The target is an anti-sigma factor antagonist from Streptomycetaceae: MNAEPAAVSPLTVALRRPPGALVVRPEGELDHDSVGPLRDALEQAVASPPGRLVVDCGGLEFCDSTGLNLLLRAHAAADRAGVPLLLAAPGAVVARMLEITGANEVLVVRPSVDEALAAPPDGRDGAVAAPLGGASAADSGDEPGESDEPGEGAGKPDGSAGGP

The starting binder is a 92-residue minibinder: SGERKIVHVREEVPEELLEQYRRLREKLGEKGSLEELSKKGKPMDIEIVPGEDGISVYIESEEDEDDMLELAENFIDIILNILLIKYERENR

Backbone model:
Amino acid sequence: MNAEPAAVSPLTVALRRPPGALVVRPEGELDHDSVGPLRDALEQAVASPPGRLVVDCGGLEFCDSTGLNLLLRAHAAADRAGVPLLLAAPGAVVARMLEITGANEVLVVRPSVDEALAAPPDGRDGAVAAPLGGASAADSGDEPGESDEPGEGAGKPDGSAGGP
Amino acid sequence: SGERKIVHVREEVPEELLEQYRRLREKLGEKGSLEELSKKGKPMDIEIVPGEDGISVYIESEEDEDDMLELAENFIDIILNILLIKYERENR
């Protein structure tokens, strides 16, 4: 008997809108045959840009080279639109692809959605995700007062300096 | 198992991007190898290396040769996208 009648493992995409962000969660296998729904969601997100865009990879069972190219193109489009794009919770296979290709050098990756939502908006140096834990931060801690040093939790010296 | 084949795709790259790629490769090591990229296919060994004026992708696998060539072209696209993003950041 041939493979299951479903021609493709469909990819579904769920959206959440925590404060200041859009979280896009693809679920299933991301490959040449299934990129459409994610591509459409990311294009729409960039057209109406949130304060940051998080792609939650926690539901991805698989991502091939075509899927990775989609993420890179979405990152480039988000960057042009002034929107930080972060990847959250990549599984082992996705993480390995990012490492081998060097995509880690351009995509901002965090181990969880909570950390991606807490990270400095630009994530360029990747030095520190804010600790999860969150009692309301003093000093309007919702602002990216990024600092390489944890002791400066408010971290306003640069403002959101890397902003696009 | 089928017979193992090697395919090679090379893309010429402007010197500015090639220098960025050489720096990237130093961080990643001389070559990358992926044991599996597809749930449906056979394992693939992938090597991506800089040359004098371009970037080469080699794939060794039992997969169909046309599929291997397509994958190699996709990896070239991945690398070029990475390099263009890095280049734009440095020249913005």

The site centres on a largely nonpolar patch of target residues, Leu68, Leu72, Met97, Ile100, Thr101 and Val106, bordered by polar Ser65 and Asn69 and acidic Glu29 and Glu105. The binder lays its second helix across it, supported by its first helix, a strand and a loop. All structures and binding outcomes here come from computation, not experiment. Each candidate is compared with the parent sequence, the best design up to that point.

## Candidate 1: positions 86 and 88

The binder's second helix takes two swaps, lysine 86 to phenylalanine and glutamate 88 to asparagine. Lys86 forms a salt bridge with target Glu105 and rests on Val106, while Glu88 grazes target Arg80. Predicted affinity is retained, and the parent sequence stays. Phe86 keeps the contact with target Val106 without the salt bridge, suggesting that this charge pair is dispensable.

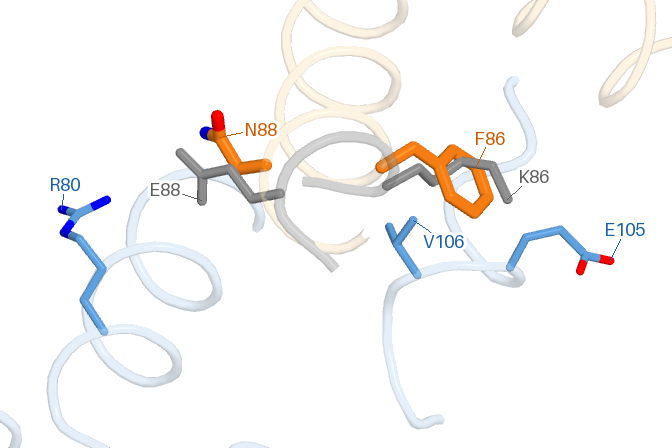
Lysine 86 to phenylalanine and glutamate 88 to asparagine, with old side chains gray, new ones orange, and target Arg80, Glu105 and Val106 blue. These views use one predicted model apiece and draw its polar contacts as dashes; the discussion ignores those that don't recur across predictions.

## Candidate 2: positions 79 and 85

The swaps are isoleucine 79 to leucine and isoleucine 85 to methionine. Ile79 lies against target Thr101, and Ile85 against target Ala76 and Val106. In the modelled complex, the variant binds less favorably and is set aside. Met85 adds target Leu72, but Leu79 scarcely reaches Thr101, and binder Asn74 loses a backbone hydrogen bond with target Asn69. Shape may matter here beyond hydrophobicity.

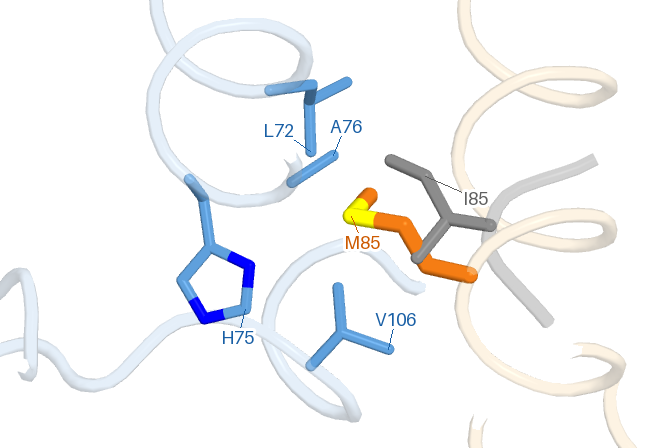
Isoleucine 85 to methionine, beside target Leu72, His75, Ala76 and Val106.

## Candidate 3: positions 33 and 70

Serine 33 to alanine, in the second strand, accompanies glutamate 70 to isoleucine, in the second helix. Ser33 brushes target Ile100, and Glu70 has no lasting contact. With these swaps, expected affinity falls, so neither is kept. Neither new residue engages the target, but the binder shifts and its first helix loses contacts with target Gly102 and Glu105, a possible cause.

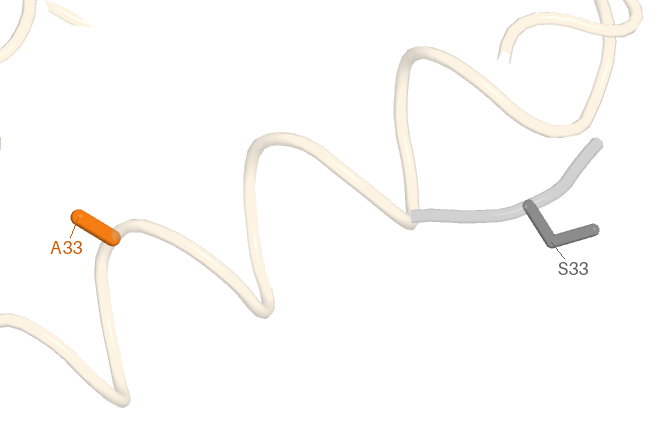
Serine 33 to alanine, with the parent overlaid on the new pose.

## Candidate 4: position 75

Phenylalanine 75 to glutamine replaces a second-helix ring that rests on target Ser65 and Thr101. Computed affinity is diminished, and Phe75 stays. Gln75 finds no stable partner, the binder shifts, and the same first-helix contacts disappear. The ring probably helps seat the binder in a way a flexible amide cannot.

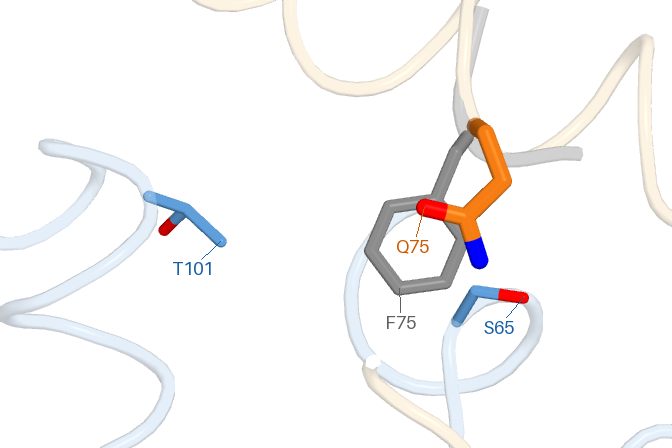
Phenylalanine 75 to glutamine, beside target Ser65 and Thr101.

## Candidate 5: positions 75 and 82

Phenylalanine 75 to proline is paired with isoleucine 82 to glycine. Phe75 meets target Ser65 and Thr101, and Ile82 meets target Leu72, Thr101, Ala103 and Val106. The variant is predicted to bind far less favorably and is dropped. It cannot be placed reliably on the target. Both swaps remove nonpolar bulk and tend to destabilize helices, so either could be responsible.

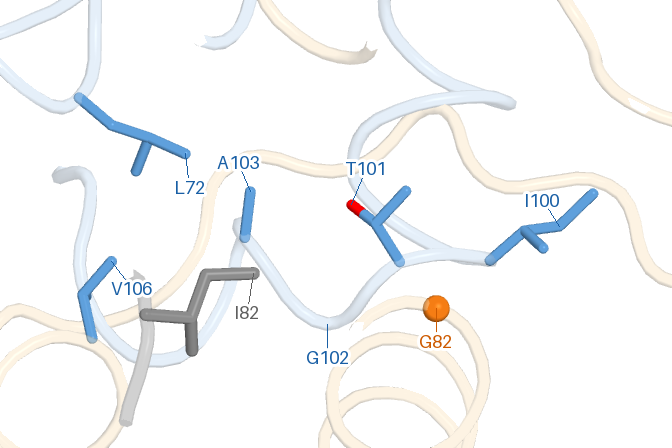
Isoleucine 82 to glycine, overlaid on the parent's pose near target Leu72, Thr101, Ala103 and Val106.

## Candidate 6: positions 39 and 70

The swaps are lysine 39 to glutamate and glutamate 70 to leucine. Lys39, in a loop, forms a salt bridge with target Glu29 and touches Phe62; Glu70 has no regular partner. Through these swaps, predicted affinity rises, and this becomes the parent sequence. Neither new residue holds a target contact, so the contacts leave the gain unexplained.

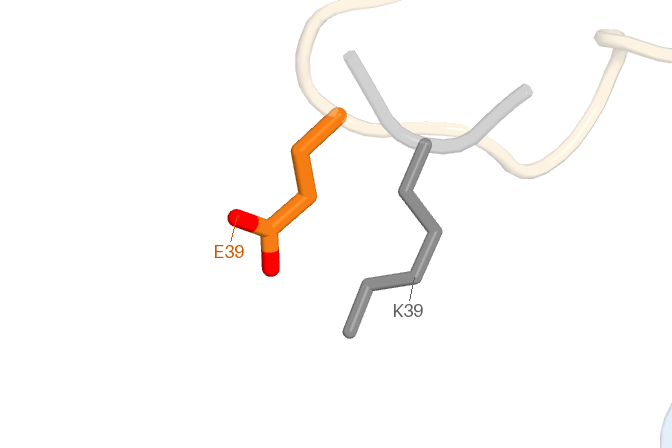
Lysine 39 to glutamate, with the previous binder overlaid on the new pose.

## Candidate 7: positions 36 and 82

Glutamate 36 to methionine, in the second strand, comes with isoleucine 82 to valine. Glu36 grazes target Arg96, while Ile82 sits among target Leu72, Thr101, Ala103 and Val106. Computed affinity is improved, and both swaps carry forward. The binder shifts, with Met36 against target Phe62 and Val93, and Val82 against target Leu72, Gly102 and Ala103. Methionine's nonpolar contacts may help, as may valine's smaller size. Binder Glu39 now lies near the like-charged target Asp31.

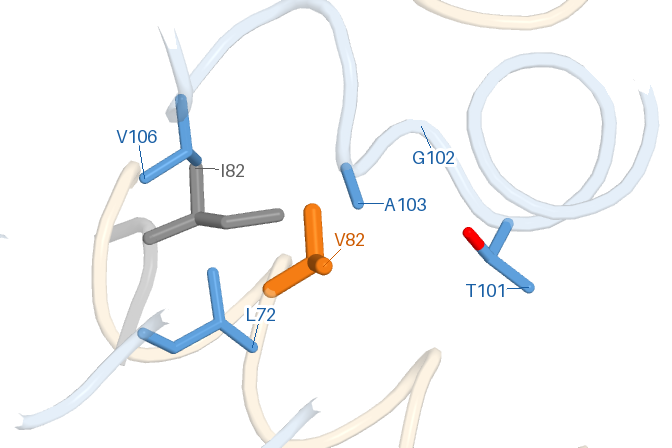
Isoleucine 82 to valine, among target Leu72, Thr101, Gly102, Ala103 and Val106.

## Candidate 8: position 33

Serine 33 to leucine enlarges a strand residue that only skims target Ile100. In the modelled complex, the variant binds about as favorably as the parent sequence, which stays. Leu33 makes a backbone hydrogen bond with target Arg96, but its larger side chain appears to add little.

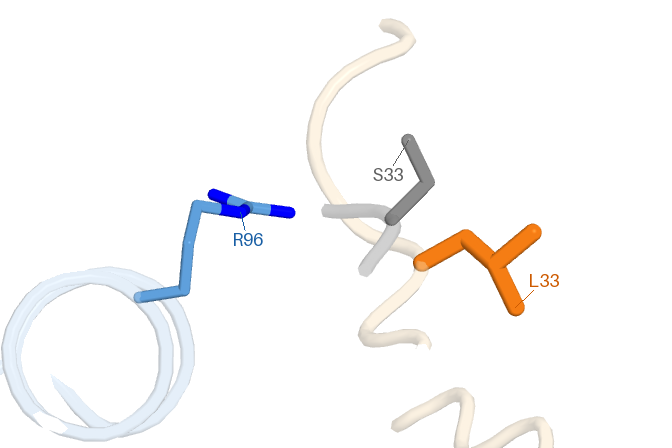
Serine 33 to leucine, beside target Arg96.

## Candidate 9: position 67

Aspartate 67 to tyrosine alters a second-helix residue with no persistent target contact. With this swap, expected affinity rises, and Tyr67 joins the parent sequence. It leans on target His32 and hydrogen-bonds to Asp64, while binder Leu71 gains contacts with target Asp64 and Ser65. Tyrosine probably suits this acidic edge because it offers reach and a hydrogen-bond donor in place of a negative charge.

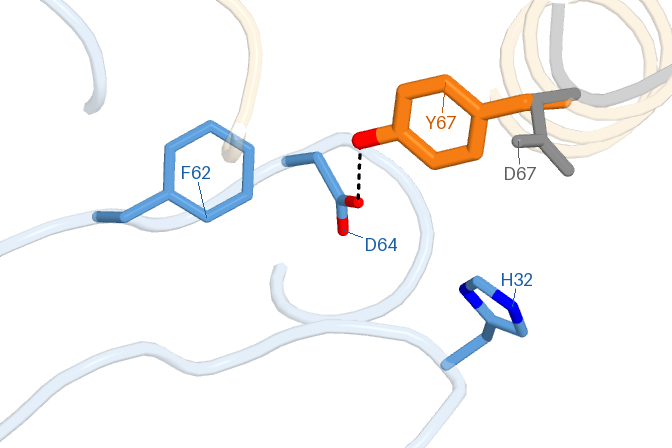
Aspartate 67 to tyrosine near target His32, Phe62 and Asp64, with the previous binder overlaid on the new pose.

## Candidate 10: position 78

Isoleucine 78 to tyrosine changes the middle of the interface, where Ile78 touches target Ser65, Leu68, Asn69, Leu72 and Thr101. Predicted affinity is diminished, and Ile78 stays. Tyr78 keeps those neighbours, reaches target Ala103 and hydrogen-bonds to Thr101. However, binder Tyr67 and Leu71 lose their hydrogen bonds to target Asp64 and Ser65, suggesting that the bulky ring disturbs the fit farther along the helix.

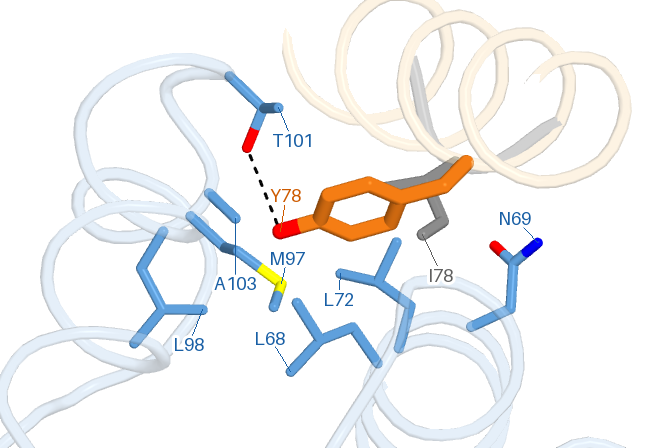
Isoleucine 78 to tyrosine near target Leu68, Asn69, Leu72 and Thr101, with the parent overlaid on the new pose.

## Candidate 11: positions 39 and 50

Glutamate 39 to lysine is combined with proline 50 to phenylalanine. Glu39 touches target Phe62 close to acidic Glu29 and Asp31; Pro50, in the third strand, has no lasting contact. The variant is modelled to bind more favorably and becomes the parent sequence. Lys39 contacts all three target residues, forming a salt bridge with Asp31, while Phe50 just reaches target Ile100. Relief of charge repulsion is plausible, but candidate 6 improves with the opposite swap, and Phe50 may contribute.

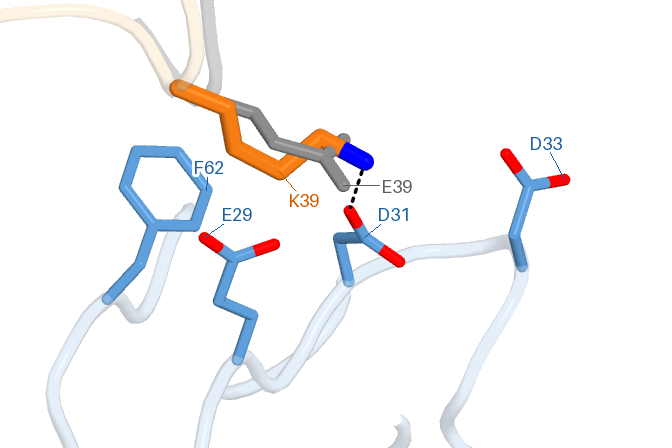
Glutamate 39 to lysine, beside target Glu29, Asp31, Asp33 and Phe62.

## Candidate 12: position 48

Isoleucine 48 to valine trims a third-strand residue resting on target Ile100. Through this swap, computed affinity holds steady, and the parent sequence is kept. Val48 makes the same contact, so the extra carbon seems unnecessary.

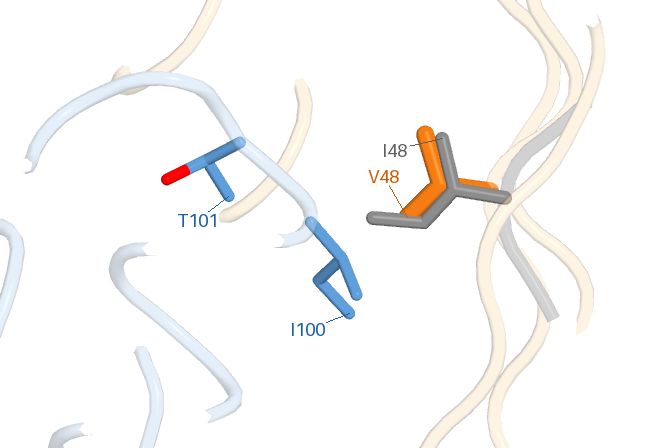
Isoleucine 48 to valine, beside target Ile100 and Thr101.

## Candidate 13: position 79

Isoleucine 79 to serine puts a small polar group where the second helix meets target Thr101. Predicted affinity is retained, and Ile79 stays. Ser79 hydrogen-bonds to that threonine's backbone, and binder Glu88 gains a salt bridge with target Arg80. These contacts may offset the lost packing.

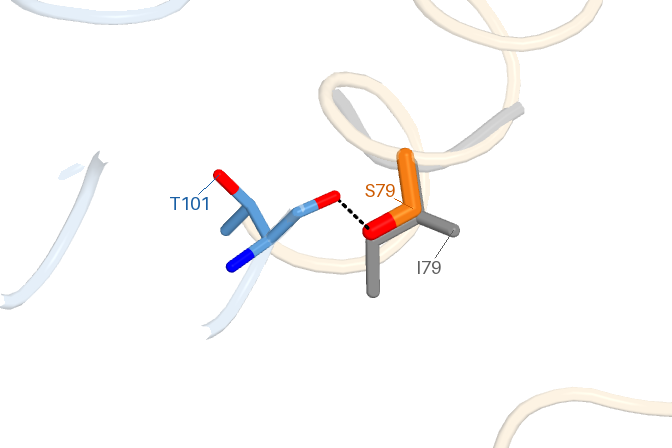
Isoleucine 79 to serine, beside target Thr101.

## Candidate 14: positions 74 and 85

The second helix takes asparagine 74 to leucine and isoleucine 85 to valine. Asn74 touches target Ser65 and hydrogen-bonds to Thr66 and Asn69; Ile85 covers target Leu72 and Val106. In the modelled complex, the variant binds less favorably and is set aside. Leu74 keeps only target Ser65, and Val85 only target Val106. Lost hydrogen bonds, shorter reach or both could account for the decline.

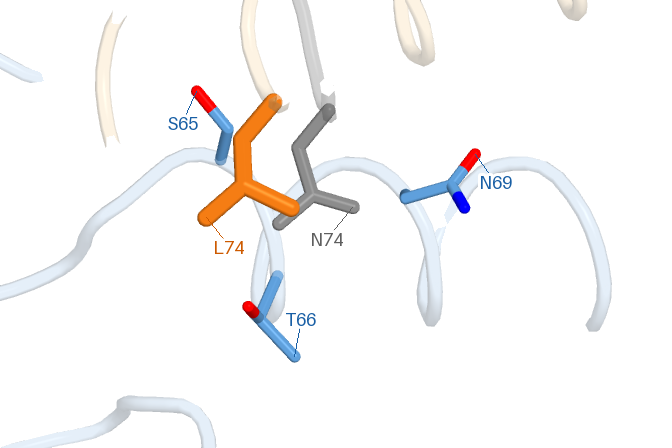
Asparagine 74 to leucine, beside target Ser65, Thr66 and Asn69.

## Candidate 15: positions 78 and 85

The swaps are isoleucine 78 to glutamate and isoleucine 85 to leucine. Ile78 fills the space around target Leu68, Leu72 and Thr101, and Ile85 meets target Leu72 and Val106. With these swaps, expected affinity falls, and neither is kept. Glu78 touches only target Leu68 and Asn69, while Leu85 trades target Leu72 for Ala76. A charge in this nonpolar patch is probably costly, although its effect is not isolated.

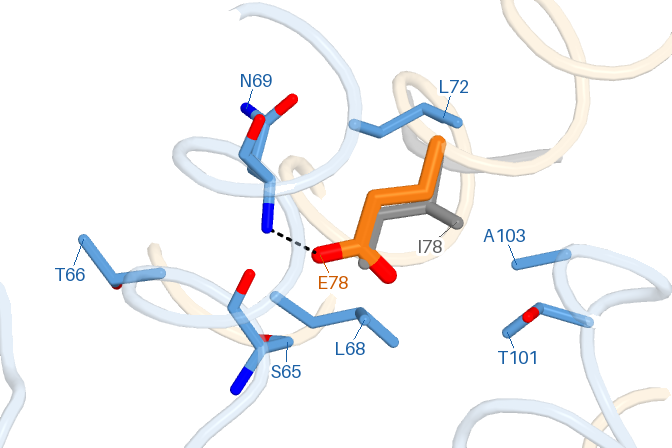
Isoleucine 78 to glutamate, among target Ser65, Leu68, Asn69, Leu72 and Thr101.

## What the predictions favor

Candidate 11 is the best design overall, with predicted binding far more favorable than the start's. It carries Met36, Phe50, Tyr67, Leu70 and Val82, with position 39 returned to lysine.

Its sequence is: SGERKIVHVREEVPEELLEQYRRLREKLGEKGSLEMLSKKGKPMDIEIVFGEDGISVYIESEEDEDYMLLLAENFIDIILNVLLIKYERENR

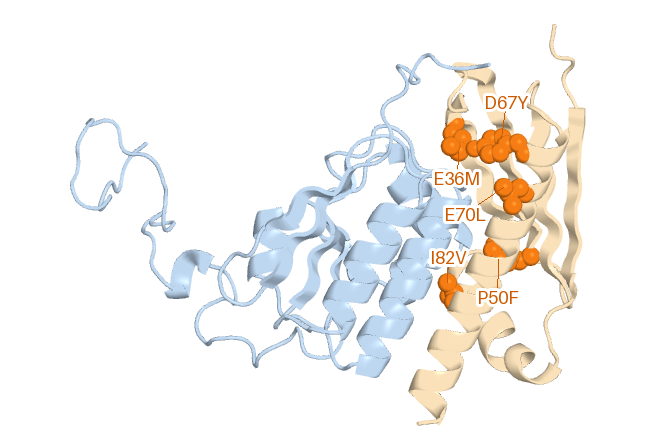
The final complex, with the target pale blue, the binder pale orange and side chains that differ from the start as orange spheres.

The predictions favor a binder helix with a fitted nonpolar face: Phe75, Ile78, Val82 and Ile85 over the target patch around Leu72, Thr101 and Val106. Beside it, they favor hydrogen-bonding side chains, with Tyr67 facing target Asp64 and, less certainly, Asn74 facing target Thr66 and Asn69. Paired swaps also support nonpolar Met36 near target Phe62 and Val93 and, in the final pose, positive Lys39 near target Asp31.

Binder positions 33, 48, 79, 86 and 88 each tolerate at least one substitution. The predictions disfavor glutamine at 75 and tyrosine at 78 and, on the evidence of paired swaps, a negative charge at 78 or helix-breaking residues along the binding face.